Designing a minibinder against a CcdB family protein

A protein surface that mixes strands, helices and loops poses a problem of trading away water. A binder gains by burying nonpolar side chains, but each polar group it covers needs a new partner. The target here is a CcdB family protein from Yersiniaceae, and the binder has 81 residues. All structures and outcomes are computed predictions, and none comes from an assay.

Target sequence: MLTTRLVIPLFPIRKIRAQPPERLCPVIDVCGDRFVVMTHEMASIRRSLLGDVAGNASSDRGRIKNAIDFLINSF

Starting binder: SDLEVRSPNDWIVLKEGEGSQEKILEIIVKKLPKEELIKLLEFIISQAKIAAAELAESEEEKELWEKKVKIREEVLKKAKQ

Here is the predicted structure of the unmutated complex.
Amino acid sequence: MLTTRLVIPLFPIRKIRAQPPERLCPVIDVCGDRFVVMTHEMASIRRSLLGDVAGNASSDRGRIKNAIDFLINSF
Amino acid sequence: SDLEVRSPNDWIVLKEGEGSQEKILEIIVKKLPKEELIKLLEFIISQAKIAAAELAESEEEKELWEKKVKIREEVLKKAKQ
């Protein structure tokens, strides 16, 4: 069993004052709330820090994949 | 499989395994196209100001975020030249 998981933080859009970079940081809906995908903050965390499932982002898989590819390919 | 969002910090969970962030900001500054770097810097400066003003739980934490704002503003200024 691996001890870490690769994650991307979500940040509530209501707390944003500047426009996120649209390609790198898409806006998605999770459980009726809107969040900015903070792709530039991708990191590994210990699995023990992951709590319960709070929602699902699968309907935005394409936009999330595109943001990850944009970050990776820019390197 | 599902892209789960996990509490308490609302993380999208991508996969099992390890990755590293220690070089991500350094690489972003060096490699990201200038237009996209400017957009990102403006965004993370705004986020740091919110963290300092609204999210910090101590004066030390607030000062950390304010220092990040100043550094990021200098990087933004150079990126626009």
């Amino acid at each position: 069993m691996l001890t870490t998981r690769l994650v991307i933080p979500l940040f509530p859009i209501r707390k944003i004052r500047a426009q996120p970079p649209e390609r790198l940081c898409p806006v998605i809906d999770v459980c009726g709330d809107r969040f900015v995908v903070m792709t530039h903050e991708m990191a590994s965390i210990r699995r023990s820090l992951l709590g319960d499932v709070a929602g699902n982002a699968s309907s935005d898989r394409g936009r999330i994949k595109n943001a990850i590819d944009f970050l990776i390919n820019s390197f | 499989s599902d892209l789960e969002v996990r509490s308490p910090n609302d993380w999208i969970v991508l996969k099992e395994g390890e990755g590293s962030q220690e070089k991500i900001l350094e690489i972003i500054v060096k490699k990201l196209p200038k237009e996209e770097l400017i957009k990102l810097l403006e965004f993370i400066i705004s986020q740091a100001k919110i963290a300092a003003a609204e999210l910090a739980e101590s004066e030390e934490e607030k000062e950390l975020w304010e220092k990040k704002v100043k550094i990021r503003e200098e990087v933004l200024k150079k990126a626009k030249q």

Each variant is made from the best design so far, the incumbent, and substitutions always refer to the binder. The starting design has no reliably predicted position on the target.

E16W+I44L is predicted to reduce binding. A strand glutamate becomes a bulky aromatic, and a helix side chain changes its branching. Neither design docks convincingly, so contacts cannot explain the loss.

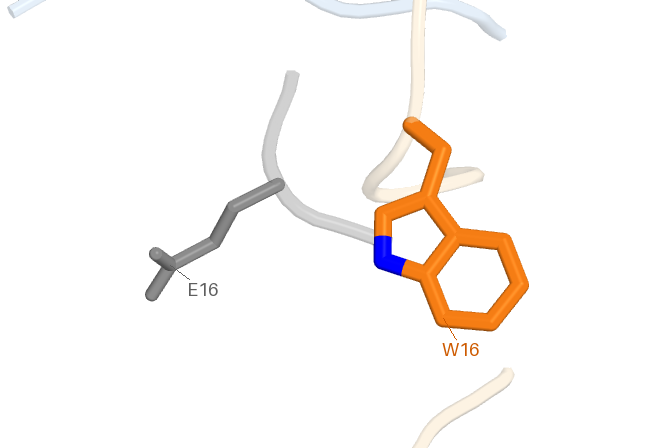
E16W, with the old binder overlaid on the new pose, the old side chain gray and the new orange; target residues, elsewhere blue, are too distant to appear. In every panel, a dashed line is a polar contact in that particular model; the description keeps to bonds found in a majority of the models.

Modelling suggests that with L3Y+L14M+P33S the binder keeps about the same affinity. Two strand leucines and a loop proline are replaced, but the placement stays uncertain and the starting design is retained.

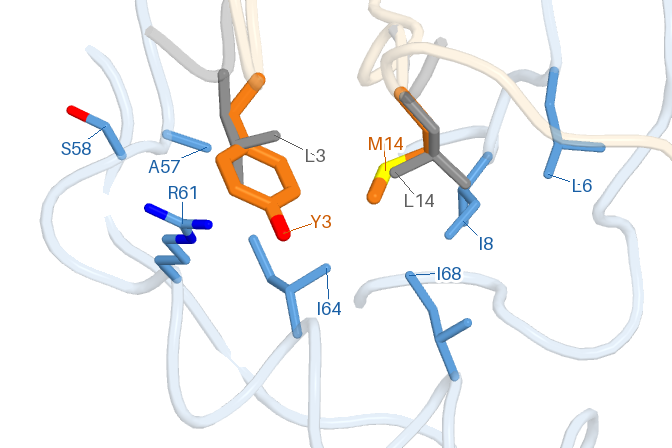
L3Y and L14M near target L6, I8, A57, R61, I64 and I68.

R6N+I28Y+S46E is predicted to bind more weakly than the incumbent. It makes the binder more negative and adds a ring to the first helix, with no trustworthy interface to interpret.

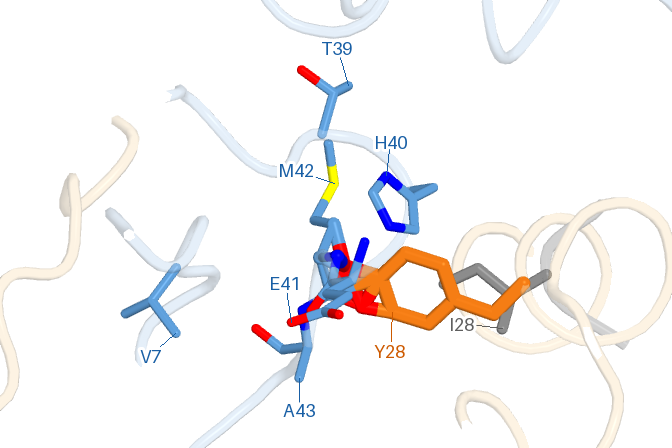
I28Y near target V7 and T39 through A43, with the old binder overlaid on the new pose.

L3R+I24L+K31I seems to hurt modelled binding. A positive charge appears on the first strand and another leaves the first helix, while the docking remains unresolved.

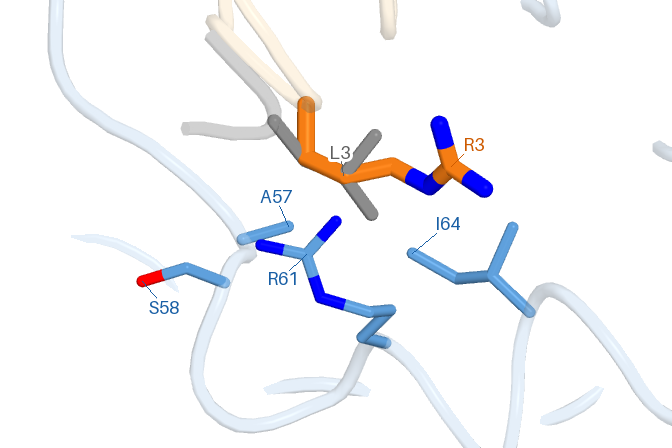
L3R beside target A57, S58, R61 and I64.

Calculations indicate that R6A+K31M disfavors complex formation. Both substitutions remove positive charge, but without a dependable complex that cannot be named as the cause.

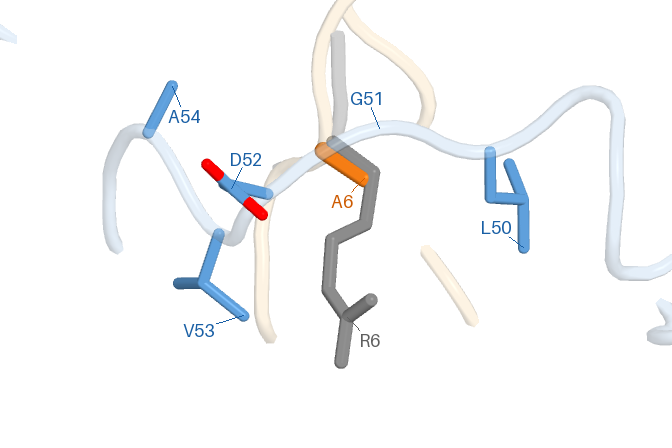
R6A beside target L50 through A54.

With L3I+W11G, predicted binding deteriorates. Glycine generally suits strands poorly and may loosen this one, though no reliable contacts support that inference.

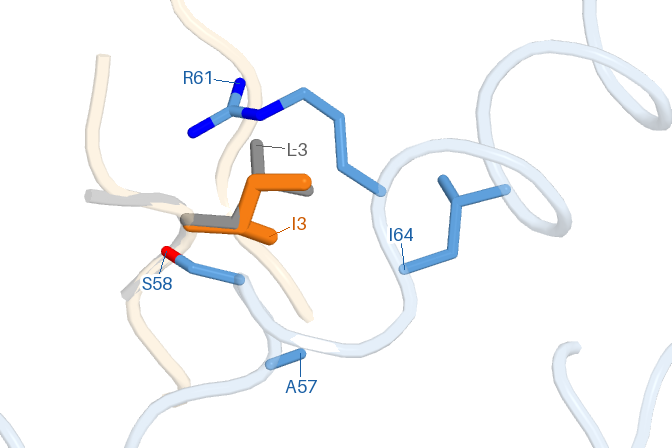
L3I beside target A57, S58, R61 and I64.

The prediction for P33F+K39R is reduced binding. A loop trades rigid proline for an aromatic and a helix swaps one positive residue for another, again without a settled placement.

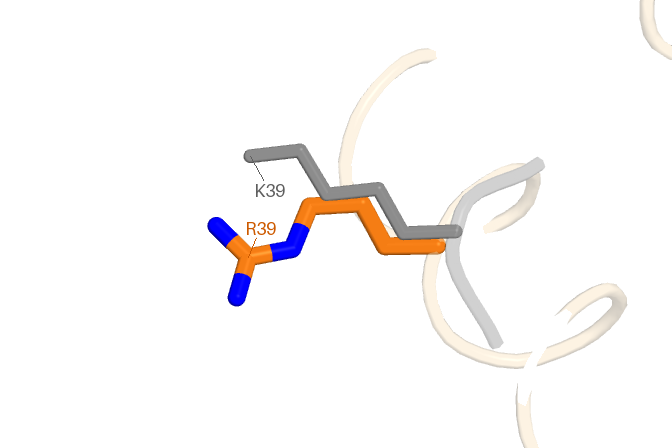
K39R, with the old binder overlaid on the new pose and no target residue near enough to draw.

Upon R6E+L40I+F43L, the binder loses affinity in the model. A strand charge is reversed and two nonpolar side chains on the second helix are reshaped, but the geometry is too uncertain to assign blame.

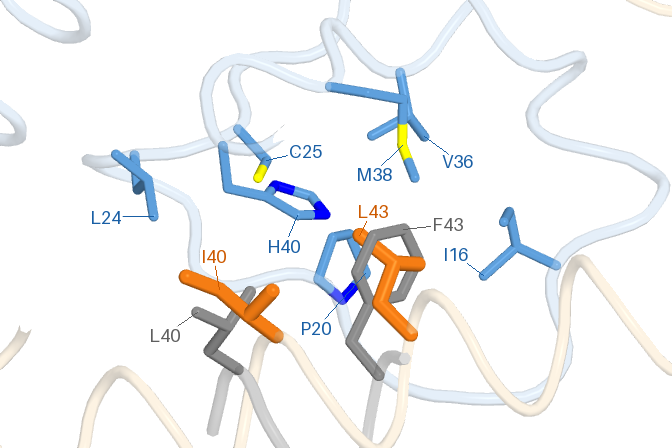
F43L and L40I near target I16, P20, L24, C25, M38 and H40.

E16M+E42R is computed to be weaker than the incumbent. Removing two acidic side chains yields no credible docking either, and the starting design remains the parent.

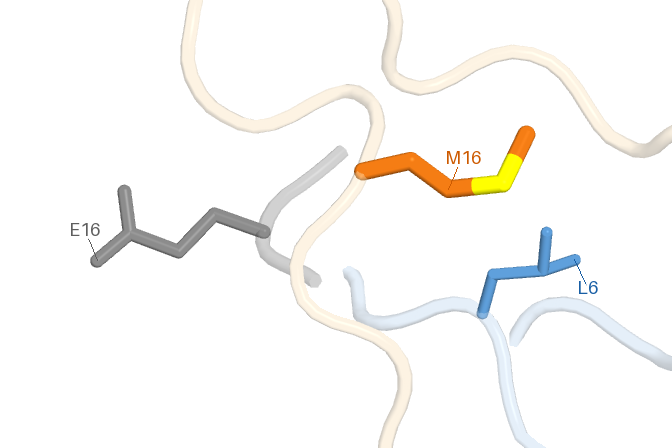
E16M near target L6, with the old binder overlaid on the new pose.

W11Y+I12L seems to help predicted binding, and it becomes the incumbent. The binder now has a well-defined position. On its second strand, Y11 rests against target V7, P9, I45 and L50. Binder L12 forms a backbone hydrogen bond with target I8 and nestles among target I8, L10 and I64.

Neighboring side chains on a strand point in opposite directions, so this pair engages nonpolar groups on both faces of the target strand. The smaller ring may fit better than tryptophan, or leucine may reach where isoleucine cannot. Because the substitutions arrive together, neither can take the credit alone.

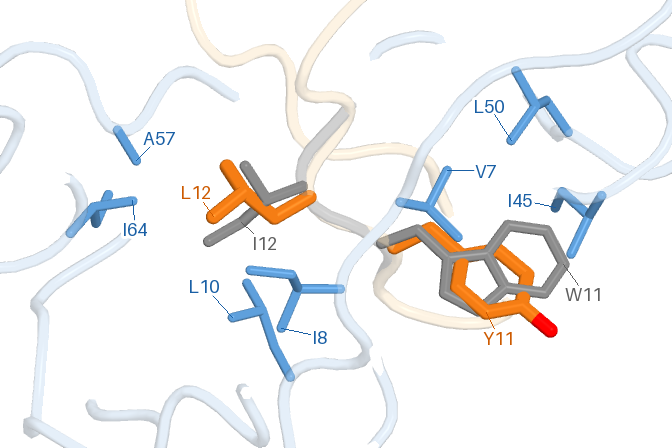
W11Y and I12L among target V7, I8, L10, I45, L50 and I64.

By calculation, V5T+D10F disfavors the complex. In the incumbent, binder V5 touches target L10, V30 and G55 and pairs its backbone with target A54 and G55. Binder D10 pairs with target L10 and lies against target F35. The variant loses its defined placement, perhaps because threonine brings a hydroxyl into a nonpolar patch or phenylalanine crowds it.

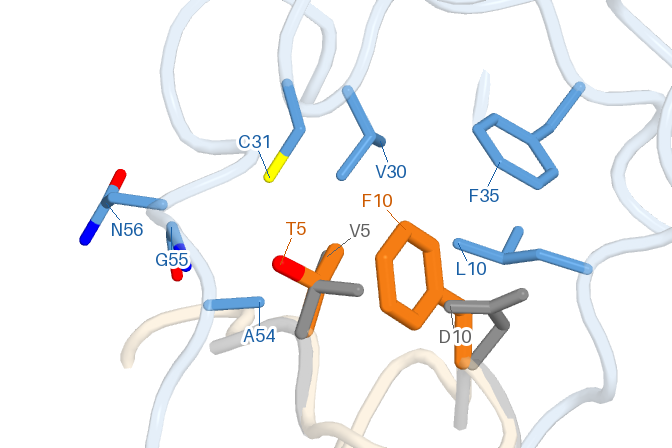
V5T and D10F near target L10, V30, F35, A54 and G55.

For D2N+L3I, predicted binding falls relative to the incumbent. Binder D2 had a backbone hydrogen bond to target N56, while binder L3 paired with target A57 and leaned on target R61 and I64. The docking now becomes uncertain. Isoleucine, branched close to the backbone, may fit poorly here: it appeared in an earlier losing variant too, but never alone.

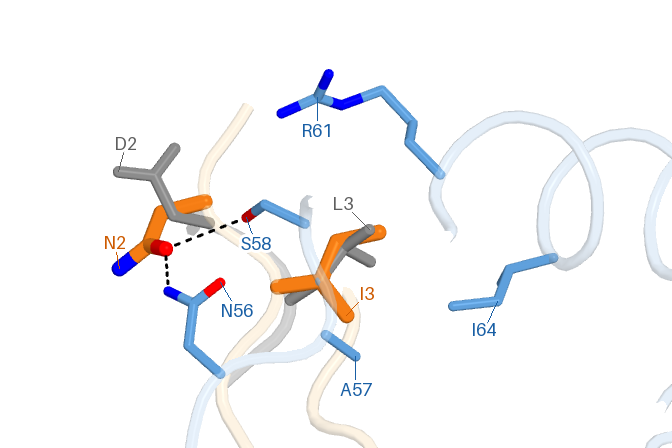
D2N and L3I beside target N56, A57, S58, R61 and I64.

D2N+V5Y+I50T is predicted to enhance binding, and all three substitutions are carried forward. Binder Y5 keeps valine's backbone bonds and packing partners, and extends its packing to target C31, F35 and A54. Binder N2 only grazes target N56, giving up the hydrogen bond, and binder T50 meets target R17 as isoleucine did.

Elsewhere, binder N9 gains a hydrogen bond to the backbone of target L49. Binder L12 stops packing against target I8, and binder K39 and L40 leave target P21. Fuller coverage of the nonpolar patch by tyrosine is a plausible reason for the gain, though it is not isolated.

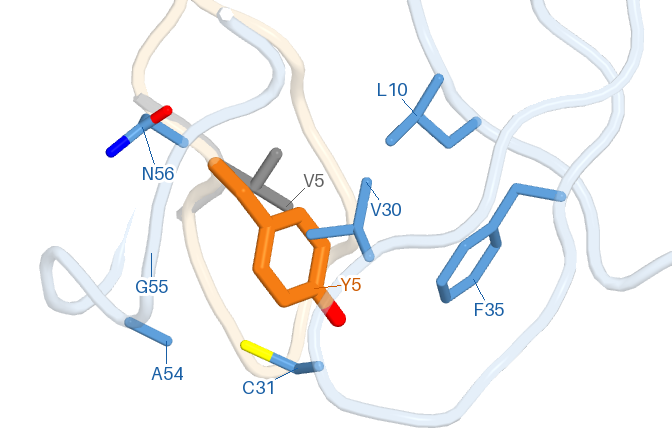
V5Y against target L10, V30, C31, F35, A54 and G55.

Modelling suggests that N9G+V13E costs a great deal of affinity. Glycine removes the side chain that bonded to target L49. Glutamate puts a charge where binder V13 lay against target R5 and L50, and no convincing complex remains. A nearby arginine might seem to welcome an acid, but the cost of partly burying it beside leucine may outweigh the attraction.

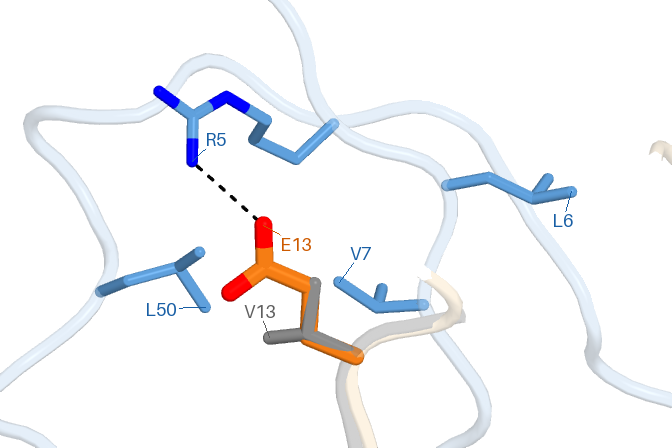
V13E near target R5, L6, V7 and L50.

Against the incumbent, E16F+G17D+I24V is predicted to be far weaker, with no dependable docking. Phenylalanine cannot keep the salt bridge from binder E16 to target R5. Binder G17 made backbone bonds with target T4 and L6, possibly in a conformation that aspartate adopts less easily. Valine also shortens binder I24, which touched target L71.

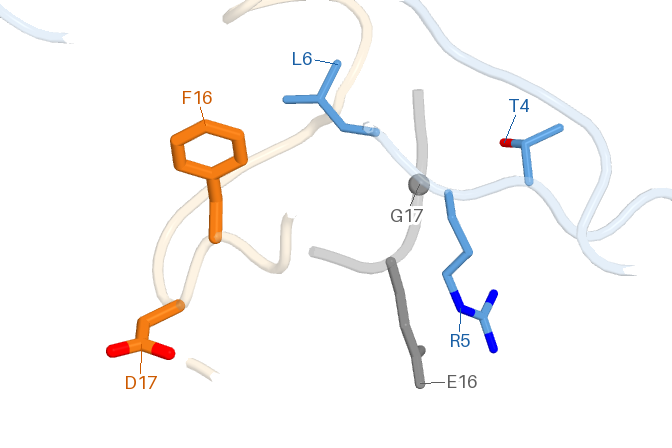
E16F and G17D near target T4, R5 and L6, with the variant overlaid on the earlier pose.

S7L+Q21D+I24Y seems to hurt computed binding severely, leaving the placement unresolved. Binder S7 paired its backbone with target D52, binder Q21 skimmed target H40 through A43, and binder I24 met target L71. Added bulk at position 7 or 24, or a new acid near target E41, could each be responsible.

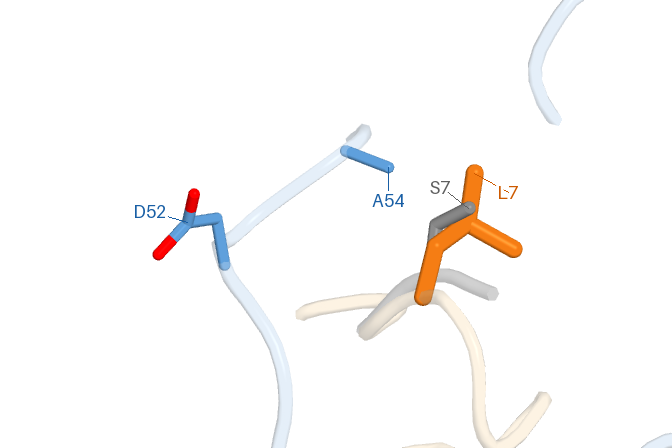
S7L beside target D52 and A54.

Calculations indicate that I27T+L40F strongly favors complex formation, making it the incumbent. On the binder's second helix, L40 touched target L24 and H40. F40 keeps both and adds target P21 and C25. Binder T27 retains isoleucine's contact with target L71.

The surroundings shift as well. Binder L12 trades target I64 for V37 and A57, binder I24 replaces binder I28 against target H40, and binder E36 leaves target F70. The broad ring probably fills its site better than leucine, although a contribution from threonine cannot be excluded.

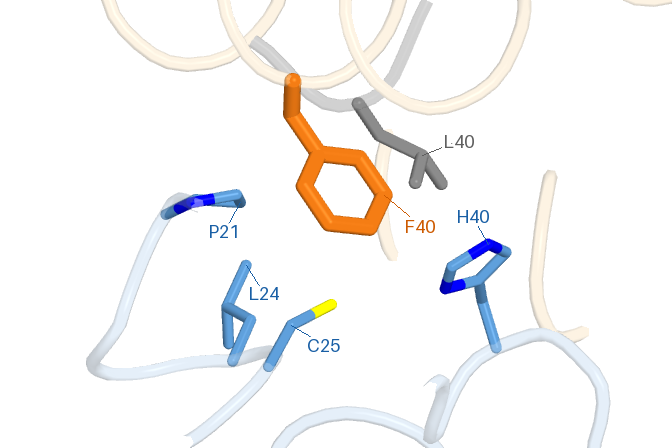
L40F among target P21, L24, C25 and H40.

With N2S+Q47E, predicted binding persists essentially unchanged, and the incumbent stays. Binder position 2 makes only glancing contact either way. Binder Q47 hydrogen bonds to target H40 and E41, whereas E47 keeps only the H40 bond and sets its charge near the like-charged E41. Binder F40 also loses target C25. These changes look costly, so the contacts do not fully explain the tie, though retained packing against target F11 and M38 may cushion them.

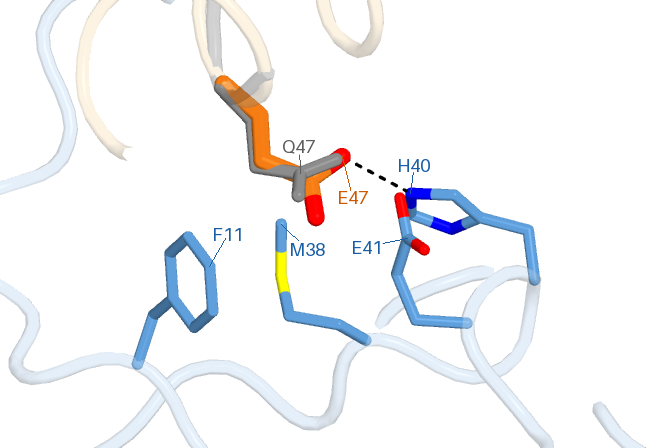
Q47E beside target F11, M38, H40 and E41.

P8S+D10K is predicted to reduce binding and is not kept. Binder S8 brushes target L50, G51, D52 and A54, where proline brushed only G51. Binder K10 preserves the backbone bond to target L10 but loses aspartate's packing against target L10 and F35. Binder Y5 also loses target L10 and C31, and binder L3 stops packing against target A57, although binder L12 regains target I64. The likely cost is looser packing along the strands.

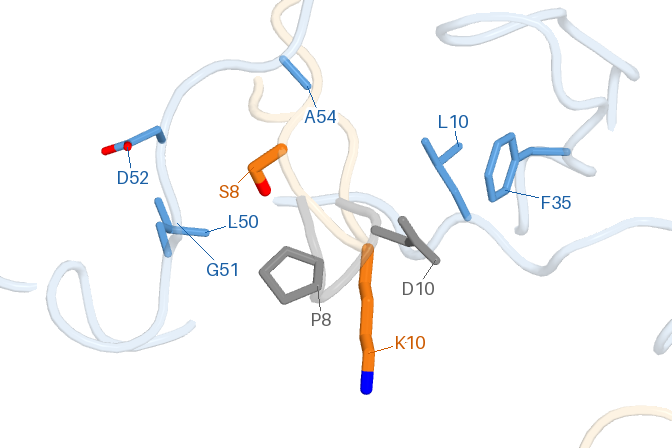
P8S and D10K near target L10, F35, L50, G51, D52 and A54.

The best design overall is the starting binder with D2N+V5Y+W11Y+I12L+I27T+L40F+I50T. Its predicted binding is far better than at the start, and its interface is confidently modelled.

Final binder: SNLEYRSPNDYLVLKEGEGSQEKILETIVKKLPKEELIKFLEFIISQAKTAAAELAESEEEKELWEKKVKIREEVLKKAKQ

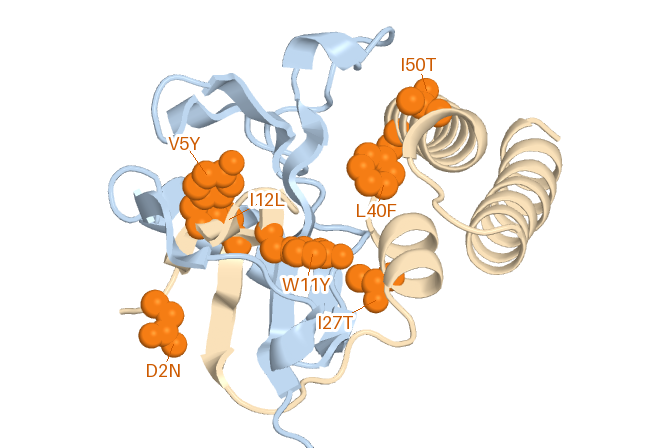
The whole final complex, with the target pale blue, the binder pale orange and side chains that differ from the start as orange spheres.

The predictions favor a binder that pairs backbone with backbone and surrounds those bonds with well-fitted nonpolar groups. Binder L3, Y5 and S7 pair along target D52 to A57, while binder D10, L12, L14, K15 and G17 pair along target T4 to L10. The favored side chains on these strands are tyrosines at 5 and 11 and leucine at 12, with leucines kept at 3 and 14, valine at 13, and glutamate at 16 facing target R5.

The binder's helices supply a second surface. Aromatic F40 and F43 cover the target loop around P21 and C25, and binder T27 and I28 meet target L71. Target E41 receives a hydrogen bond from binder Q47 and salt bridges from binder K68 and R72, two positions that were never varied.

The predictions argue against combinations that put charge at binder position 13, replace E16 and G17, add bulk at 7 and 24, or place lysine or phenylalanine at 10. Every variant changes several residues, so each preference for a single position remains an inference.